# Side-chain swaps in a minibinder against a MarR family regulator

The target was a MarR family transcriptional regulator from Bacillales: MTNHHSAKSPAIDVIHALIKTSHYIQREFDAQLTNHDMPFQLSGPRLRVLLAVSEEGEIRMSELASKLGVKARTVTDFVDALEKDQLLVRLPDPKDRRATLIQLTEMAQVQIQKVHCLQEEAAEALLTNLSEEQRNELIELLGNLANYQNVPCSFEE

The starting design was a 70-residue minibinder: SSSSRFSSFELFTSMMLMRKFNRKLYERLVANGGSPELIEWLRDFLSAYKDELSDPFNRAMWDDMPDDDQ

The predicted pose of the binder on its target:
């Protein structure tokens, strides 16, 4: 899809450009994680669980399920798998002996910090040709197209 | 100025939801007859994530995550 700056862009061309750009960006972020020899496959659902636990510091199993927007069985299966890989640990909740807290292991904390750094580097590299003012304008334009308040960041009710 | 409105968890959730939406769109276009070019493009995009669904745990998360209920 090619636009001339002096030509009128059909509405559908703008939509195609947005879709293609968003998919390009996602692949570039995923490539950064792959190219840095992460010891585990940390893209997709597994990384989403680790990021949720990292954001909370520690979290009960039921609260993690709510945050992820998934069934209790699904979160239990992920926690079991990630604990087996030494990325999560279960601890007794000192405030409720019937509850279990989930935390990142020290190894997972290091990996998650690496993910944060890689994401920031990838974002800057992708946007290097845009000035700070152009980045702000882009955010505003995208906000006019979409209601970011309706995009779920967490599935807690 | 530039200030982040999203955490890393939010970013990754958005990226996963985009993939889930694209899978549903692809299935709908194939089932109902859509643009062959868009179908092929979605197939190519989704092919980069084919191994993501080969893991039963990954599939369970995808199946559980909220989607458009209609």

The site was mostly helical. Binder helix 1 reached from target H23, Q26 and F29 to R48, L51 and the loop around C153. Helix 2 lay against target H23, R27 and D30, while helix 3 covered target P45, T74 and F78. All structures and effects described here came from computational assessment of the interface, with no experimental measurement.

## E to I at position 52, F to W at position 57

This mutant scored far below the starting design and was dropped. Binder F57 had rested on target D77, F78 and A81, while binder E52 only grazed target G44 and P45. The mutant could not be placed reliably on the target. Tryptophan may have been too bulky, but neither swap was tested alone.

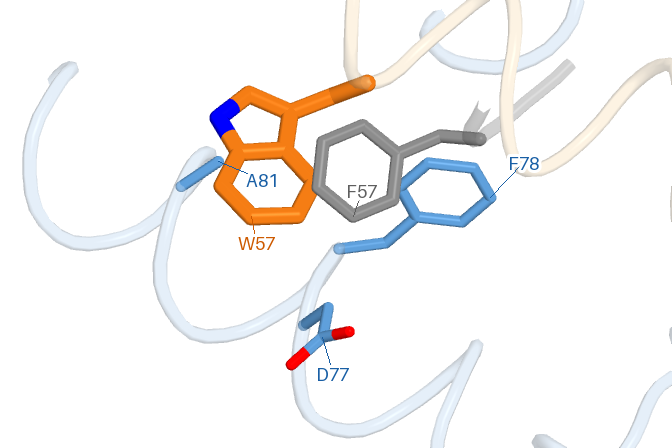
F to W at position 57, with the old side chain gray, the new one orange, and target D77, F78 and A81 blue. Each close-up shows one of several predicted models, with close polar atoms joined by dashes; the description keeps to bonds found in a majority of the models.

## F to E at position 9, R to H at position 19, F to Y at position 57

These swaps were predicted to be strongly deleterious relative to the start, and gave no dependable complex. Binder F9 had nestled among target L51, A52, L68 and the long side chains of R48 and K67, so glutamate plausibly put a charge where a nonpolar ring fitted. The hydrogen bond from binder R19 to target Q26 and the packing of binder F57 may also have suffered.

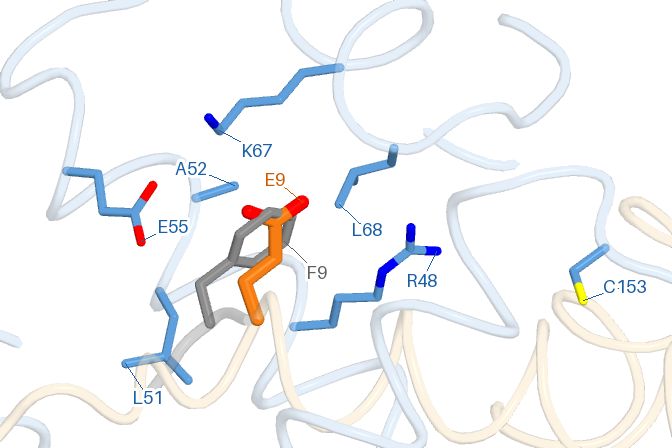
F to E at position 9, near target R48, L51, A52, K67 and L68.

## T to R at position 13, F to Q at position 45

The pair was expected to reduce affinity sharply from the start. Binder T13 had hydrogen-bonded to target R48, and binder F45 had covered target H23, Q26 and R27. With no trustworthy model of the mutant complex, repulsion between the arginines and lost aromatic packing remained only possible explanations.

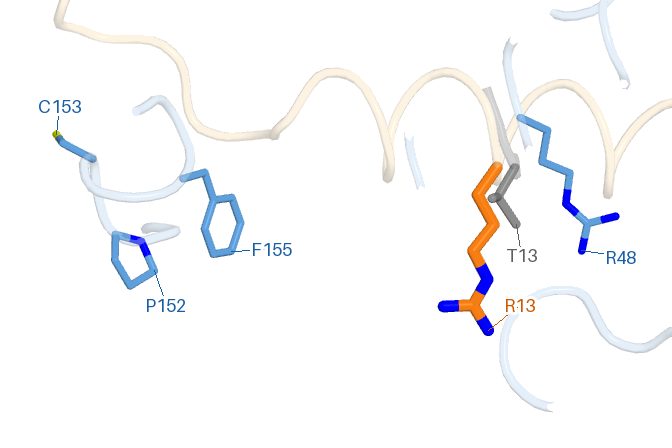
T to R at position 13, near target R48, P152, C153 and F155.

## M to N at position 18, E to L at position 52

This mutant also scored far below the start, and its binding mode was uncertain. Binder M18 had lain against target S22, H23 and Q26, a surface that short, polar asparagine may cover poorly. Leucine meanwhile removed the binder's acidic group near target G44 and P45. Either swap could have been responsible.

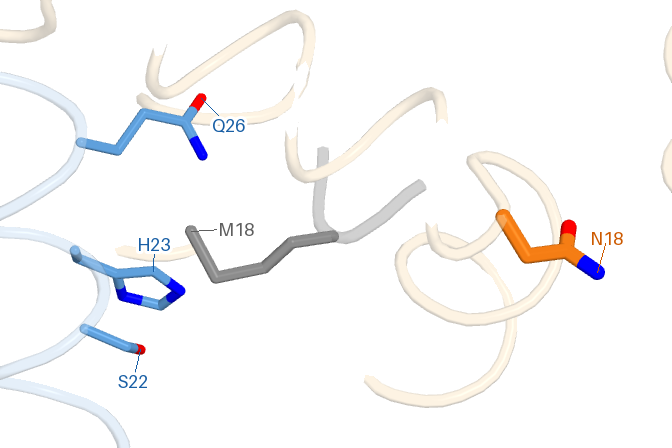
M to N at position 18, overlaid on the earlier design's pose beside target S22, H23 and Q26.

## M to N at position 15, M to L at position 18

Together these swaps were predicted to be beneficial, making this the best design so far. Binder N15 still touched target Q26, but lost methionine's contact with target F29 and the backbone hydrogen bond to Q26. Binder L18 retained only target H23.

Those local losses did not explain the improvement. Compensation may have come from elsewhere: binder D44 gained a salt bridge to target R27, and binder F57 traded target D77 for P45 and R46.

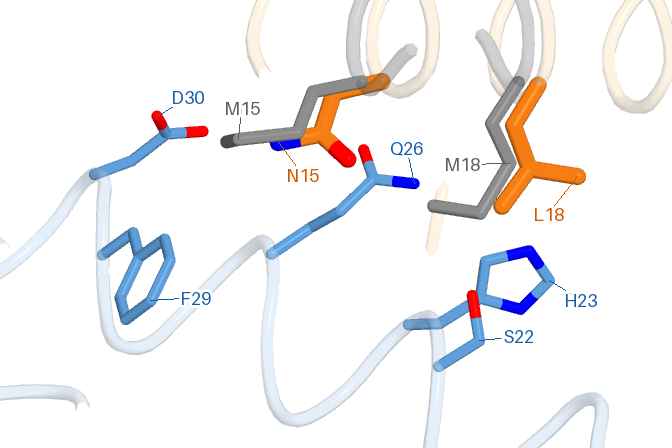
M to L at position 18 and M to N at position 15, near target S22, H23, Q26, F29 and D30.

## F to S at position 12, L to M at position 18, F to I at position 57

This mutant was predicted to bind more tightly than the best design so far, and all three swaps were carried forward. Binder S12 touched target R48, giving up the ring's contacts with target L33, L47 and L51. The restored binder M18 met target Q26 in place of H23. Binder I57 sat on target D77 and F78, whereas phenylalanine had spread over a wider patch including P45, R46 and F78.

Binder N58 also gained a hydrogen bond to target R46, and binder E52 settled against target P45. Smaller side chains may have let the helices seat differently, though no single swap could be credited.

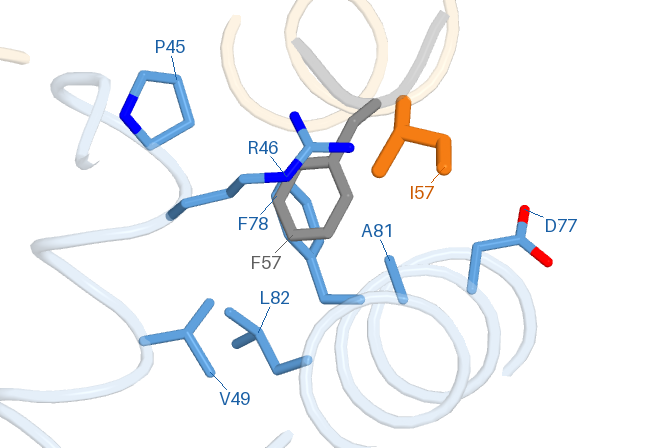
F to I at position 57, near target P45, R46, D77, F78 and A81.

## N to M at position 15, N to D at position 58

These swaps were expected to enhance affinity further, and the mutant became the best design so far. Binder M15 recovered its contact with target F29 and its backbone hydrogen bond to target Q26. Binder D58 stayed on target P45, replaced the hydrogen bond to target R46 with a salt bridge, and hydrogen-bonded to target S43.

Aspartate offered nearly the shape of asparagine with a charge complementary to arginine, so both swaps had plausible benefits. Binder F9, E10 and T13 also picked up contacts with the target loop at C153 and S154.

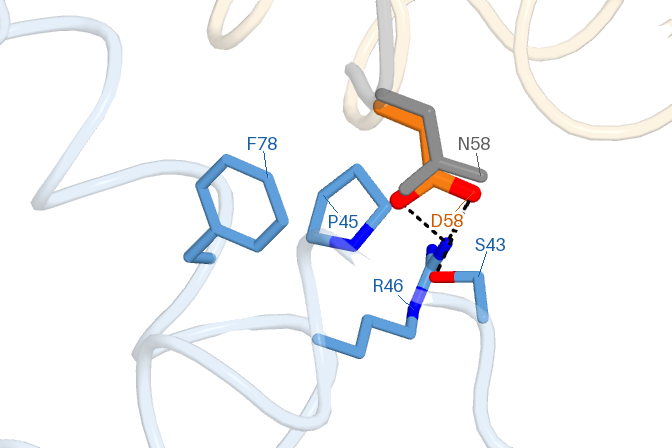
N to D at position 58, near target S43, P45, R46 and F78.

## S to H at position 14, P to Y at position 66

The pair was predicted to be neutral and was not kept. Binder S14 had only brushed target C153, and histidine found no lasting partner. Binder Y66 formed a backbone-to-backbone hydrogen bond with target G69 but lacked proline's contact with target F155. Some contacts with target C153 and S154 also disappeared, so gains and losses may have been small or offsetting.

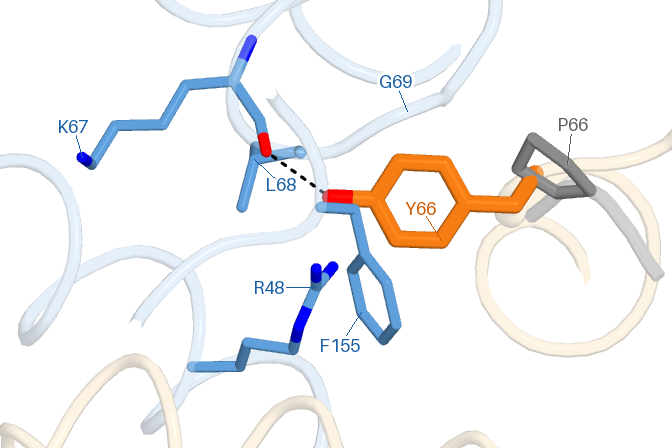
P to Y at position 66, near target K67, L68, G69 and F155.

## M to L at position 18, I to E at position 57

This mutant was predicted to bind much more weakly than the best design so far. Binder L18 kept only a faint hold on methionine's patch, at target S22 and Q26. Binder E57 still lay against target D77 and F78 and also reached A81, but placed a negative charge beside an aspartate and an aromatic ring. That mismatch seemed the likelier cause, since L18 had appeared in an improved mutant.

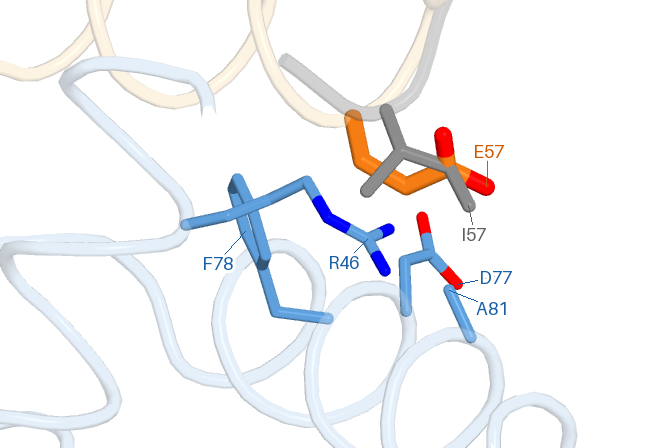
I to E at position 57, near target R46, D77, F78 and A81.

## D to E at position 58, M to E at position 61

The two glutamates were predicted to be strongly deleterious and were discarded. Binder E58 kept its charge but lost the bonds to target S43 and R46, suggesting that side-chain length mattered. Binder E61 formed a salt bridge with target R48 while giving up methionine's packing against target P45 and F78. The new charge pair apparently could not repay those losses.

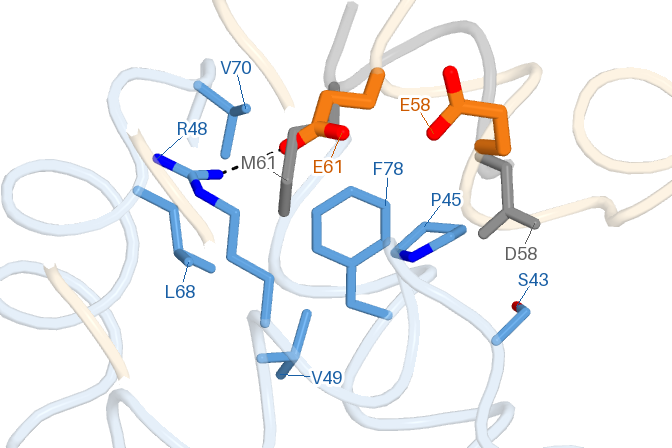
M to E at position 61 and D to E at position 58, near target S43, P45, R48 and F78.

## E to K at position 52, M to I at position 65

This combination scored far below the best design so far. Binder E52 had hydrogen-bonded to the backbone of target G44 and rested on P45, whereas lysine, whose charged amine cannot accept such a bond, made no stable contact. Binder I65 only skimmed the surface where methionine had reached target R48 and F155. Both positions lost contacts, leaving their shares unclear.

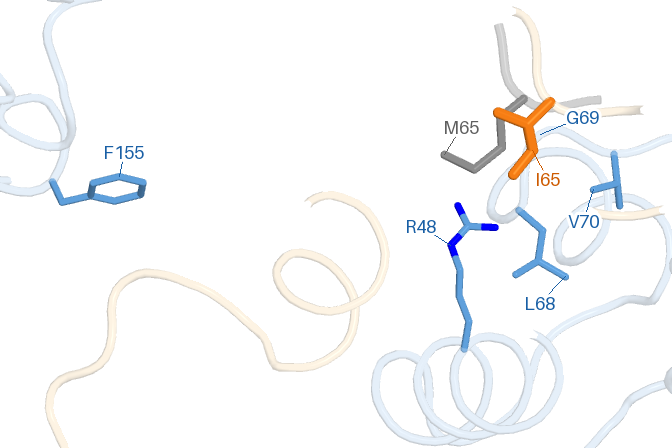
M to I at position 65, near target R48, L68, G69, V70 and F155.

## M to L at position 18, P to R at position 66

These swaps were expected to leave affinity about unchanged and were not adopted. Binder L18 held target S22 and Q26 but lost H23. Binder R66 hardly reached target G69, where proline had contacted both G69 and F155. This tolerance of L18 strengthened the suspicion that binder E57 had caused the drop when the two were combined.

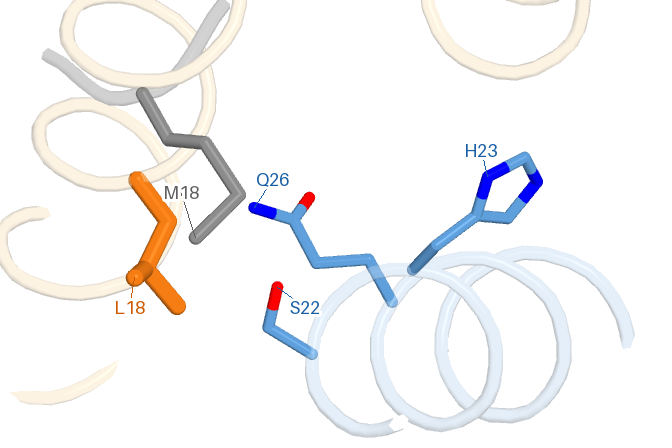
M to L at position 18, near target S22, H23 and Q26.

## S to T at position 7, M to V at position 65

This mutant scored about level with the best design so far and did not replace it. Binder T7 preserved the hydrogen bond to target E55 and added packing against it. Binder V65, like isoleucine earlier, lost the firm contacts with target R48 and F155. Unless threonine masked a cost, those contacts were dispensable, pointing to binder K52 as the main problem in the I65 mutant.

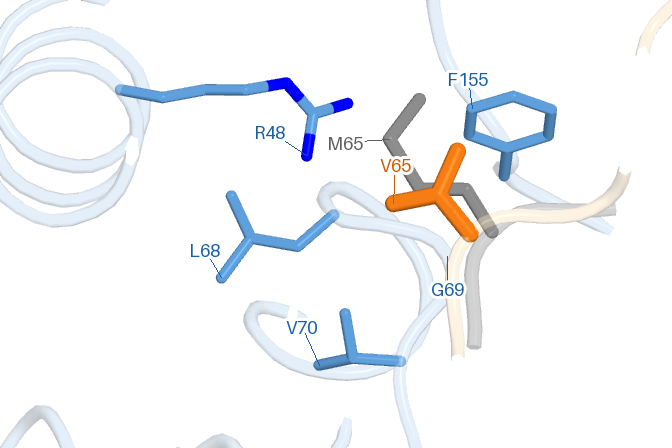
M to V at position 65, near target R48, L68, G69, V70 and F155.

## F to I at position 9, F to R at position 45

Replacing both rings was expected to reduce affinity greatly. Binder I9 kept target R48, A52 and E55 but no longer reached L51, K67, L68 or S154, suggesting that a smaller hydrophobic residue underfilled the pocket. Binder R45 lost target H23 and Q26 and brought a positive charge close to target R27. Both swaps looked unfavorable, and neither was kept.

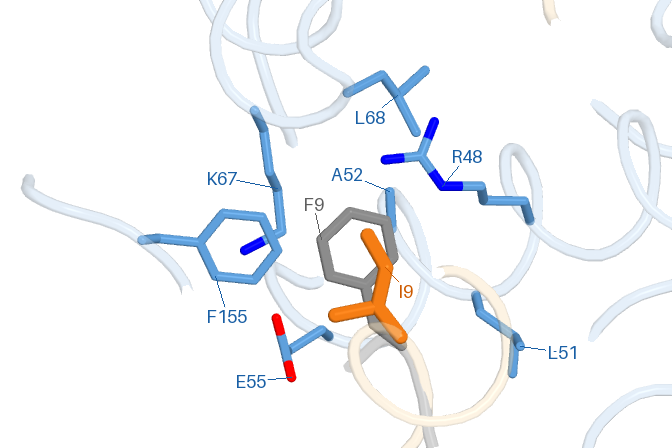
F to I at position 9, near target R48, L51, A52, E55, K67 and L68.

## I to V at position 57, D to S at position 58

The mutant was predicted to bind far more weakly than the best design so far. Binder V57 retained isoleucine's partners, target D77 and F78. Binder S58 kept target P45 but lost the hydrogen bond to S43 and the salt bridge to R46. As with glutamate at this position, the missing aspartate interactions offered a likely explanation.

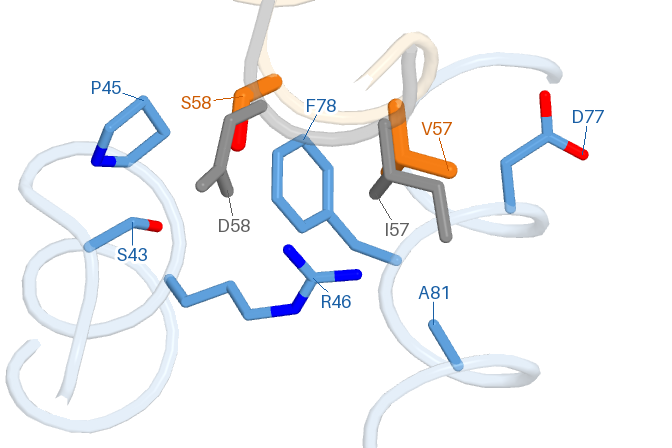
D to S at position 58 and I to V at position 57, near target S43, P45, R46, D77 and F78.

## D to A at position 55, M to E at position 65

This pair was predicted to be highly deleterious and was dropped. Alanine removed the salt bridge from binder D55 to target R46. Binder E65 left target R48 and F155 and only grazed K71. Since valine had been tolerated at 65, the lost salt bridge was a reasonable suspect, although the new charge could also have carried a cost.

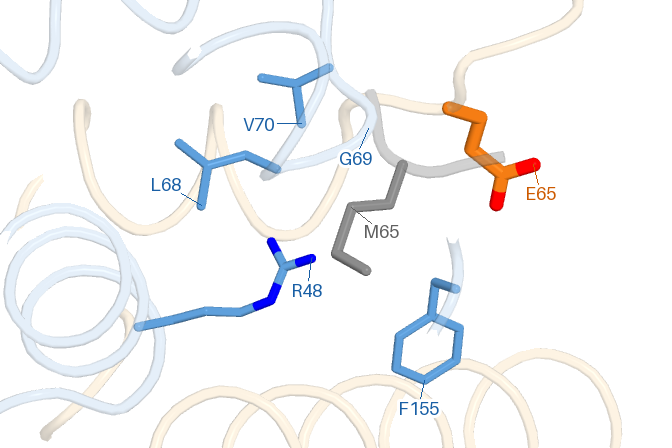
M to E at position 65, near target R48, L68, G69, V70 and F155.

## Y to Q at position 49, E to K at position 52

These swaps scored far below the best design so far. Binder Y49 had hydrogen-bonded to target Q26 and D30, which the shorter glutamine scarcely reached. Binder K52 again lost the contacts with target G44 and P45. Both mutants carrying K52 fared poorly, which implicated it without isolating it.

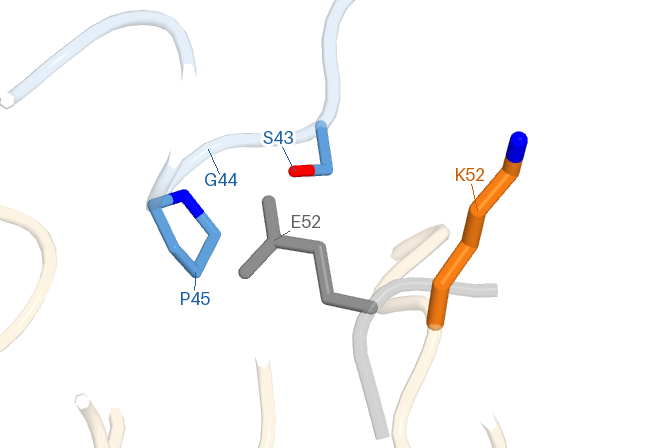
E to K at position 52, near target S43, G44 and P45.

## The overall best design

The best design came from the mutant with N to M at position 15 and N to D at position 58: SSSSRFSSFELSTSMMLMRKFNRKLYERLVANGGSPELIEWLRDFLSAYKDELSDPIDRAMWDDMPDDDQ

It scored far above the start, and its interface was modelled with confidence. With both methionines restored, the net swaps were F to S at position 12, F to I at position 57 and N to D at position 58.

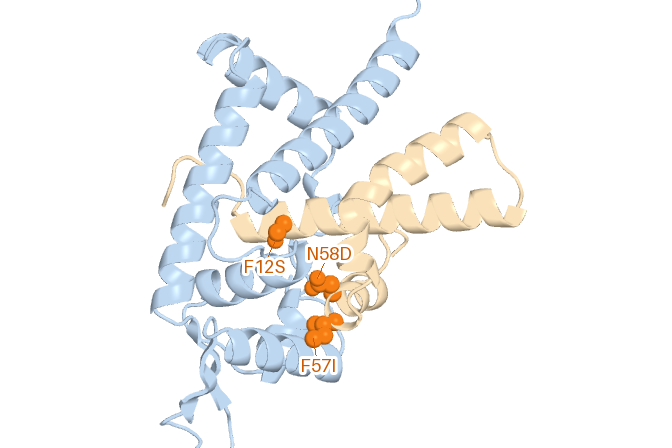
The whole final complex, with the target pale blue, the binder pale orange and the side chains that differ from the start as orange spheres.

## What this target wants from a binder

Every mutant combined swaps, so preferences at single positions were inferences. The predictions most consistently favored acidic binder residues facing target S43 to R46: E52 at the backbone of target G44, and D55 and D58 paired with target R46. At position 58, designs with aspartate outranked those with asparagine, glutamate or serine.

Around that cluster, the predictions favored nonpolar packing, with binder F9 in the pocket at target L51 and L68, binder F45 across target H23 to R27, and binder I57 and M61 against target F78. The best design also used binder M15, M18 and Y49 around target Q26, and small hydroxyl residues, binder S12 and T13, beside target R48. Binder positions 7, 14, 18, 65 and 66 tolerated some variation.

The predictions disfavored glutamate at the binder's packing positions 9, 57 and 61, arginine at 13 or 45 facing target arginines, and lysine at 52. Mutants with a larger side chain than phenylalanine at 57, or isoleucine in place of the ring at 9, were also predicted to bind much more weakly.